The target is an HTH LytTR-type domain-containing protein from Paenibacillaceae.

Target sequence: MHQPVTRDRNNESEVIMMDMAEVLYIQTEDGAVVFHTSSGRVYPLVPSLSMYSKHIEALGFYKLDRTNLVNMRKLKDFDEKRGLVYFDETSSADRQSAIVAFMNIGKLKDLITSWIERNLK

Starting nanobody sequence: QVQLVESGGGVVQPGRSLRLSCAASGFSVSYANIGWYRQAPGKQRELVASIDYLDDSINYADSVKGRFTISRDNSKNTMYLQMNSLKPEDTAVYYCAKEPLSLSDNPEFYWGQGTQVTVSS

All structures and outcomes described here are computed predictions, and none has been verified by measurement.

## Variant 1: S104G

Scoring S104G suggests better predicted binding to the target. Neither serine nor glycine makes a lasting target contact at this CDR3 position, but other contacts shift. Binder Asp105 gains hydrogen bonds to target Ser48 and the Leu49 backbone, and binder Asp55 settles against target Met103, while binder Leu101 loses its backbone hydrogen bond to target Glu57. Glycine's flexibility may let the loop sit more comfortably. This variant becomes the incumbent, the design on which further mutations are made.

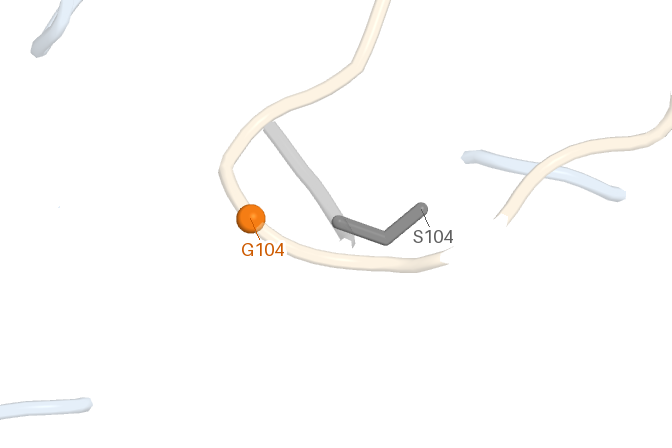
S104G, with no target residue near enough to draw; close-ups show old side chains in gray, new ones in orange and target residues in blue. In every panel, a dashed line is a polar contact in that particular model; only those that persist from model to model count as bonds in the text.

## Variant 2: S30L and P100V

The computed verdict on S30L with P100V is improved binding. In CDR1, Leu30 keeps serine's backbone hydrogen bond to target Lys107 and also packs against that residue. In CDR3, Pro100 only grazes target Ser53 and Glu57, whereas Val100 rests on Ser53 and Lys54 of the same helix. Binder Leu101 regains its bond to target Glu57, and binder Asp105 loses one to the target Ser50 backbone.

Both new side chains may exploit the nonpolar stem of a lysine, though their contributions cannot be separated. Both join the incumbent.

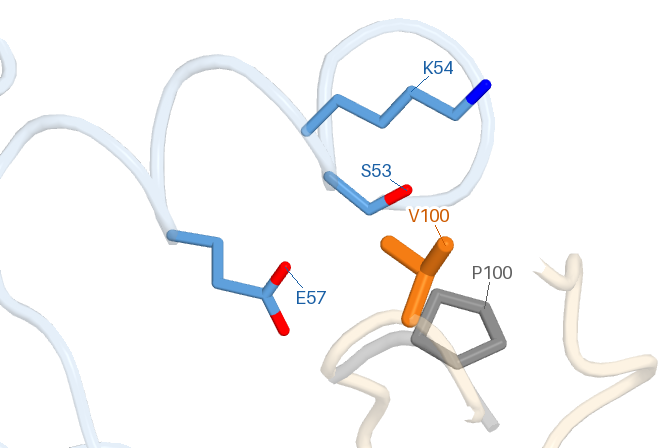
P100V beside target Ser53, Lys54 and Glu57.

## Variant 3: L54D

L54D is expected to weaken the complex greatly. Leu54 in CDR2 lies along the target loop from Lys63 to Arg66. Aspartate gives up that packing, keeping only a backbone hydrogen bond to target Asn104. Other losses include the salt bridge from binder Asp52 to target Arg66. A further carboxylate probably both covers the loop poorly and repels the aspartates already in CDR2. The incumbent stays.

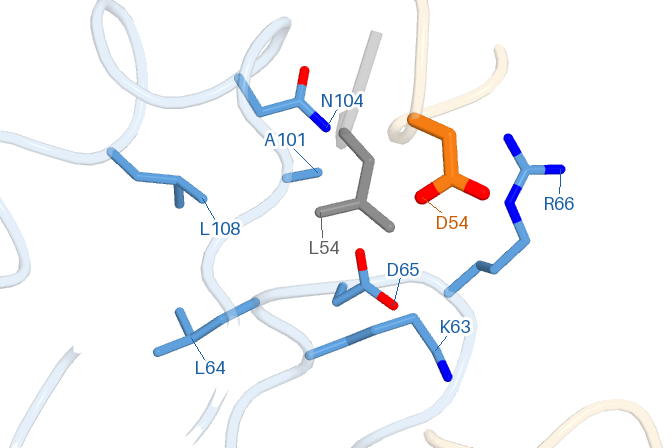
L54D with the target's Lys63 to Arg66 loop and Asn104.

## Variant 4: Y53F

The modelled interaction between the target and the Y53F variant suffers. Phenylalanine at this CDR2 position still packs against target Lys63 and Leu108, but lacks the hydroxyl that bonds to the Lys63 backbone. A backbone hydrogen bond to target Asn104 also disappears. The ring alone seems insufficient, and the incumbent keeps tyrosine.

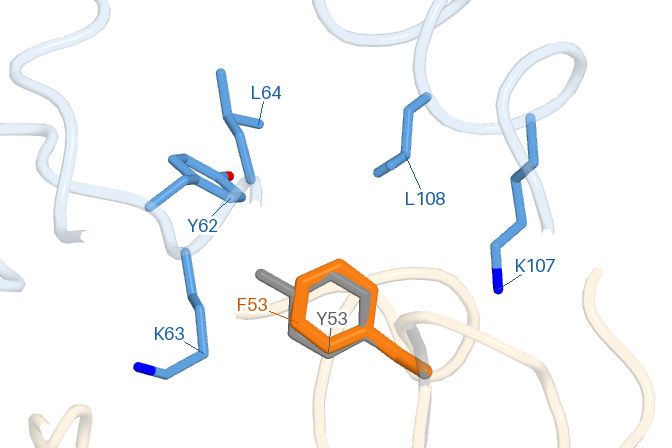
Y53F among target Tyr62, Lys63, Leu64, Lys107 and Leu108.

## Variant 5: L103N

For L103N, predicted binding moves in neither direction. Leu103 in CDR3 touches target Val33, Leu49, Asn68 and Leu69, of which asparagine retains only Leu49. Leucine's wider packing apparently adds little, but the incumbent is unchanged.

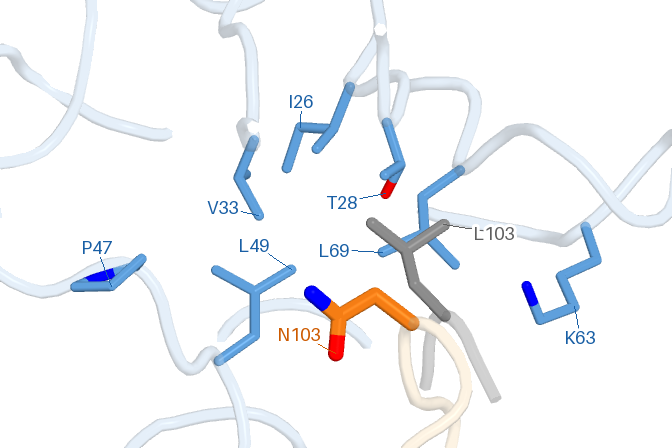
L103N near target Val33, Leu49 and Leu69.

## Variant 6: L103D

Modelling L103D suggests essentially unchanged binding. Aspartate likewise packs only against target Leu49, and adds a hydrogen bond to its backbone. This binder position seems to tolerate even a charge, though the mutation is not carried forward.

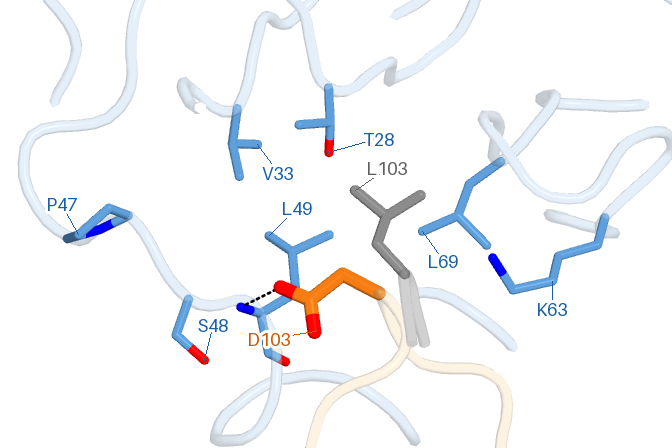
L103D near target Val33, Ser48, Leu49 and Leu69.

## Variant 7: E108Q

The verdict on E108Q is little change in predicted binding. Glu108 in CDR3 skims target Ser50, Ser53 and Lys54, while glutamine forms a hydrogen bond to the Ser50 backbone. A bond at the rim may merely replace one to water. The incumbent stands.

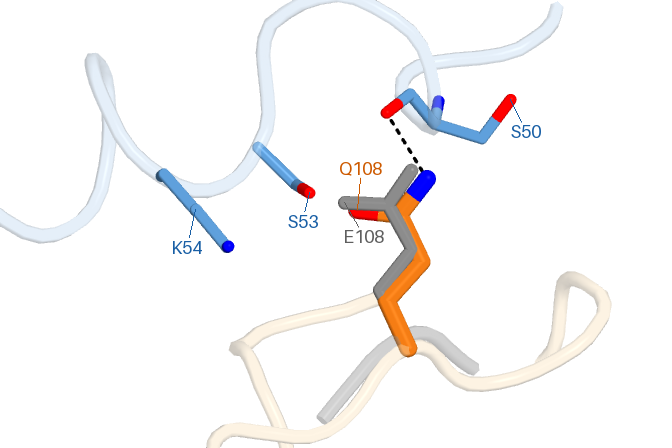
E108Q beside target Ser50, Ser53 and Lys54.

## Variant 8: V100D and L103S

Together, V100D and L103S are expected to weaken the complex. Binder Asp100 trades valine's packing against target Ser53 and Lys54 for a hydrogen bond to Ser53. Binder Ser103 loses leucine's packing and hardly reaches target Thr28 and Leu49. Between them, binder Leu101 loses its bond to target Glu57 and its contact with Tyr62, although binder Tyr110 gains a hydrogen bond to Glu57.

Shedding two nonpolar side chains may loosen CDR3, but neither mutation can be blamed alone. Neither is kept.

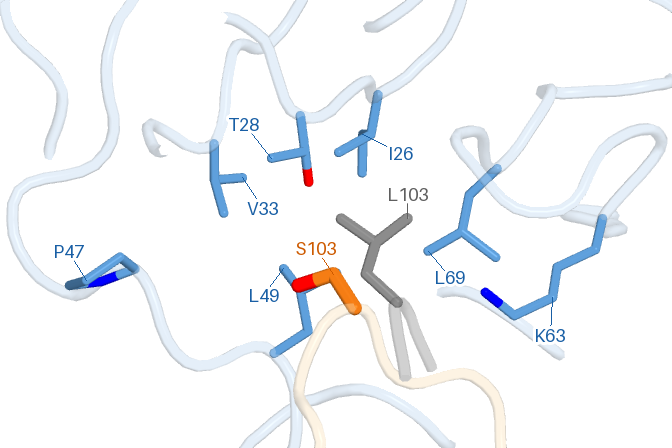
L103S near target Thr28, Val33, Leu49 and Leu69.

## Variant 9: F109E

The predicted interaction with the target is largely unaffected by F109E. Neither residue at this CDR3 position holds a steady target contact, which probably explains why so large a chemical change matters so little. The incumbent remains.

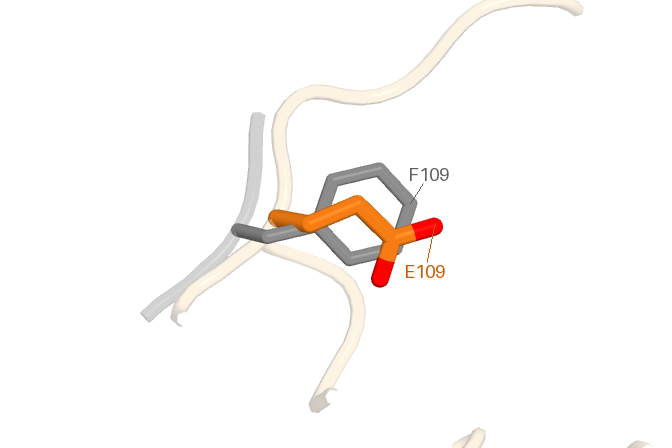
F109E, with no target residue close enough to show.

## Variant 10: D55Q and V100D

With D55Q and V100D, predicted binding moves downward. Gln55 in CDR2 loses aspartate's salt bridge to target Arg66 and only brushes Met103. Binder Asp100 again bonds to target Ser53 and leaves Lys54. Binder Asp52 also loses its bridge to target Arg66, and binder Leu30 lets go of target Lys107.

Losing both bridges is a plausible cause, but V100D appears in variant 8 too and may share the blame. The pair is dropped.

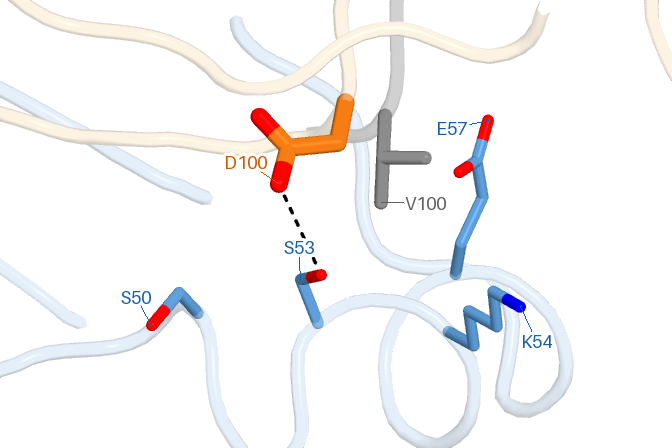
V100D beside target Ser50, Ser53, Lys54 and Glu57.

## Variant 11: Y31Q

Scoring Y31Q suggests much poorer predicted binding. Tyr31 in CDR1 packs against target Lys107 and Leu111 and hydrogen-bonds to the Lys107 backbone. Glutamine keeps the Leu111 contact and makes a backbone bond to target Tyr62, but releases Lys107. Binder Leu30 stops packing there too, and binder Asp56 loses its bond to target Asn104. The aromatic ring probably helps seat this side of the nanobody on the target helix, and the incumbent retains it.

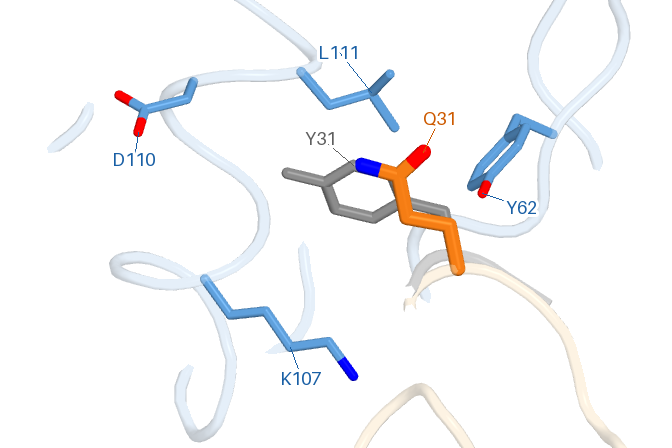
Y31Q with target Tyr62, Lys107, Asp110 and Leu111.

## Variant 12: V100R

The computed verdict on V100R is roughly unchanged binding. Arginine gives up valine's packing and makes only glancing contact with target Ser53 and Glu57, forming no salt bridge. Binder Tyr110 gains a hydrogen bond to target Glu57, which may compensate. Valine stays in the incumbent.

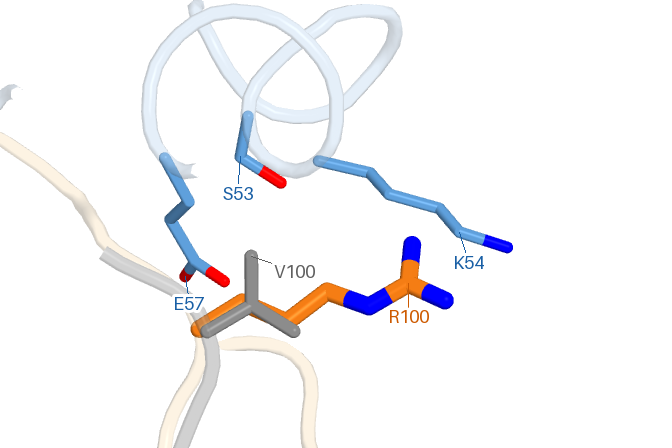
V100R beside target Ser53, Lys54 and Glu57.

## Variant 13: V100P and G104S

V100P and G104S, which restore two starting residues, are expected to weaken the complex. Proline loses valine's hold on target Ser53 and Lys54, while binder position 104 still has no stable contact. Binder Leu54 gains a contact with target Ala101. The result supports keeping Val100 and Gly104 in the incumbent, without showing which matters more.

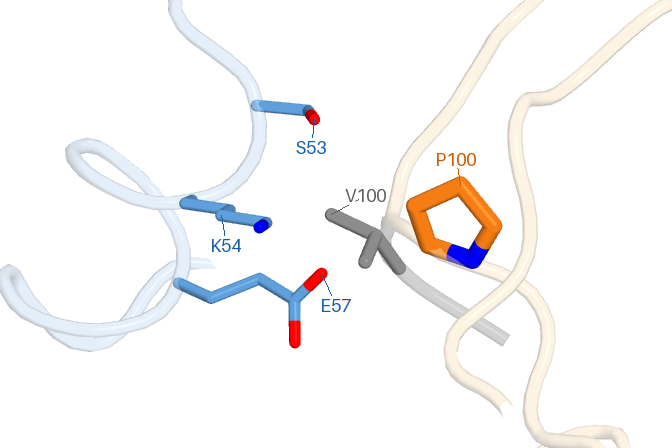
V100P beside target Ser53, Lys54 and Glu57.

## Variant 14: L54I

The modelled interaction between the target and the L54I variant is about the same. Isoleucine loses contact with target Arg66 but still covers Lys63, Leu64 and Asp65 and keeps the backbone bond to Asn104. Set against L54D, this suggests that nonpolar bulk matters more here than exact shape. The incumbent keeps leucine.

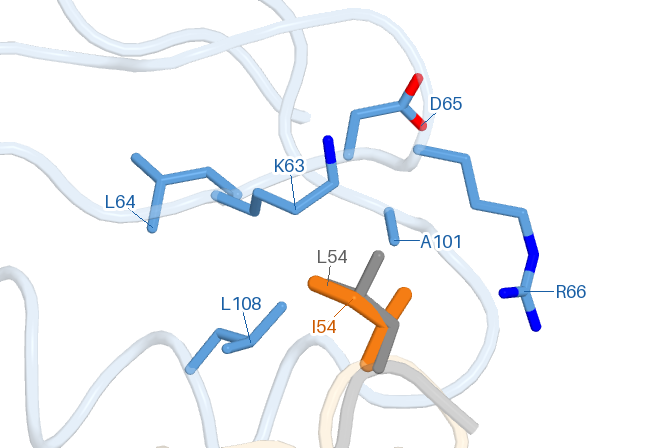
L54I along the target's Lys63 to Arg66 loop.

## Variant 15: E108M

For E108M, predicted binding stays level. Like glutamate, methionine only skims target Ser50 and Lys54. Charged, polar and nonpolar residues all fare alike here, consistent with a peripheral position. The mutation is not kept.

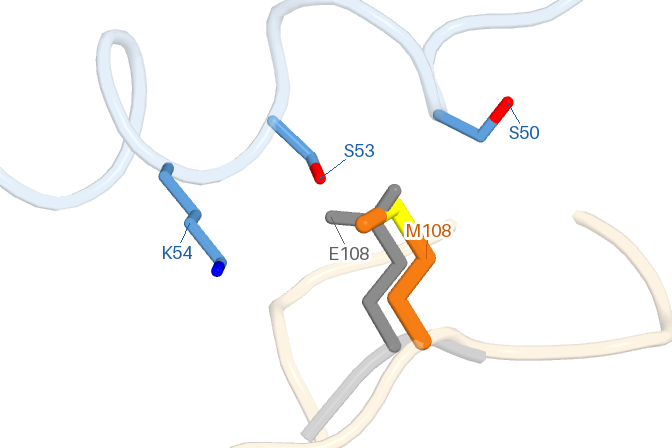
E108M beside target Ser50, Ser53 and Lys54.

## Variant 16: L101H

Modelling L101H suggests better binding to the target. Histidine in CDR3 keeps leucine's backbone hydrogen bond to target Glu57 and its packing against Glu57 and Tyr62, but loses Phe61, Lys63 and Leu69. Binder Val100 now reaches target Glu57, while binder Leu103 leaves target Leu49. A polar ring may suit a site between a glutamate and a tyrosine, but the contacts do not clearly explain the gain. This variant becomes the incumbent.

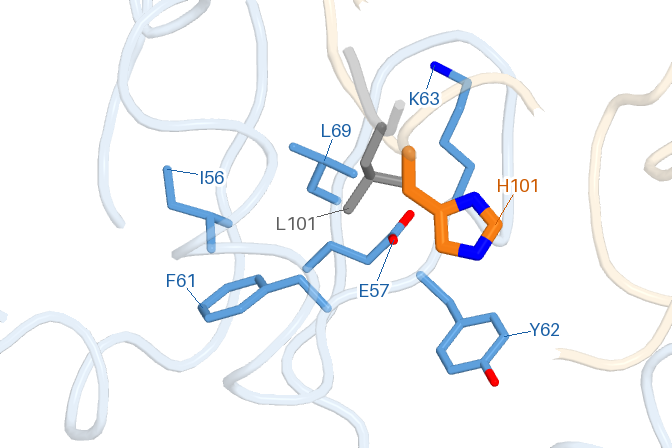
L101H among target Glu57, Phe61, Tyr62, Lys63 and Leu69.

## The final design and what the target wants

The best design carries S30L, P100V, L101H and S104G, and is predicted to bind far better than the starting nanobody, with a confidently modelled interface.

Final sequence: QVQLVESGGGVVQPGRSLRLSCAASGFSVLYANIGWYRQAPGKQRELVASIDYLDDSINYADSVKGRFTISRDNSKNTMYLQMNSLKPEDTAVYYCAKEVHSLGDNPEFYWGQGTQVTVSS

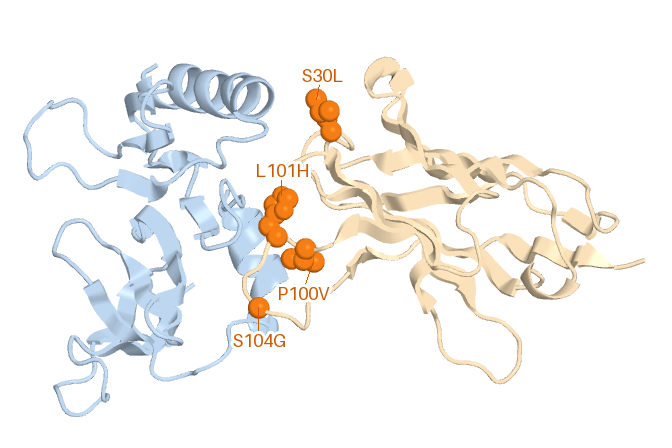
The final complex, with the target in pale blue, the binder in pale orange and the mutated side chains as orange spheres.

The predictions favor tyrosines at binder positions 31 and 53, each combining ring packing with a hydrogen bond to the target backbone. They also favor leucine or isoleucine at position 54, against the target loop around Leu64. Alongside these, binder Asp52 and Asp55 pair with target Arg66, and binder Leu30 and Asp56 engage target Lys107, though none of the four is tested alone.

In CDR3, the predictions favor histidine at 101, beside target Glu57 and Tyr62, and glycine at 104. Valine or arginine serves at 100, and positions 103, 108 and 109 tolerate the single mutations tried.

The changes the predictions most disfavor are aspartate at binder position 54 and glutamine at 31. They also argue against removing the Tyr53 hydroxyl, pairing V100D with L103S or D55Q, and restoring Pro100 and Ser104 together.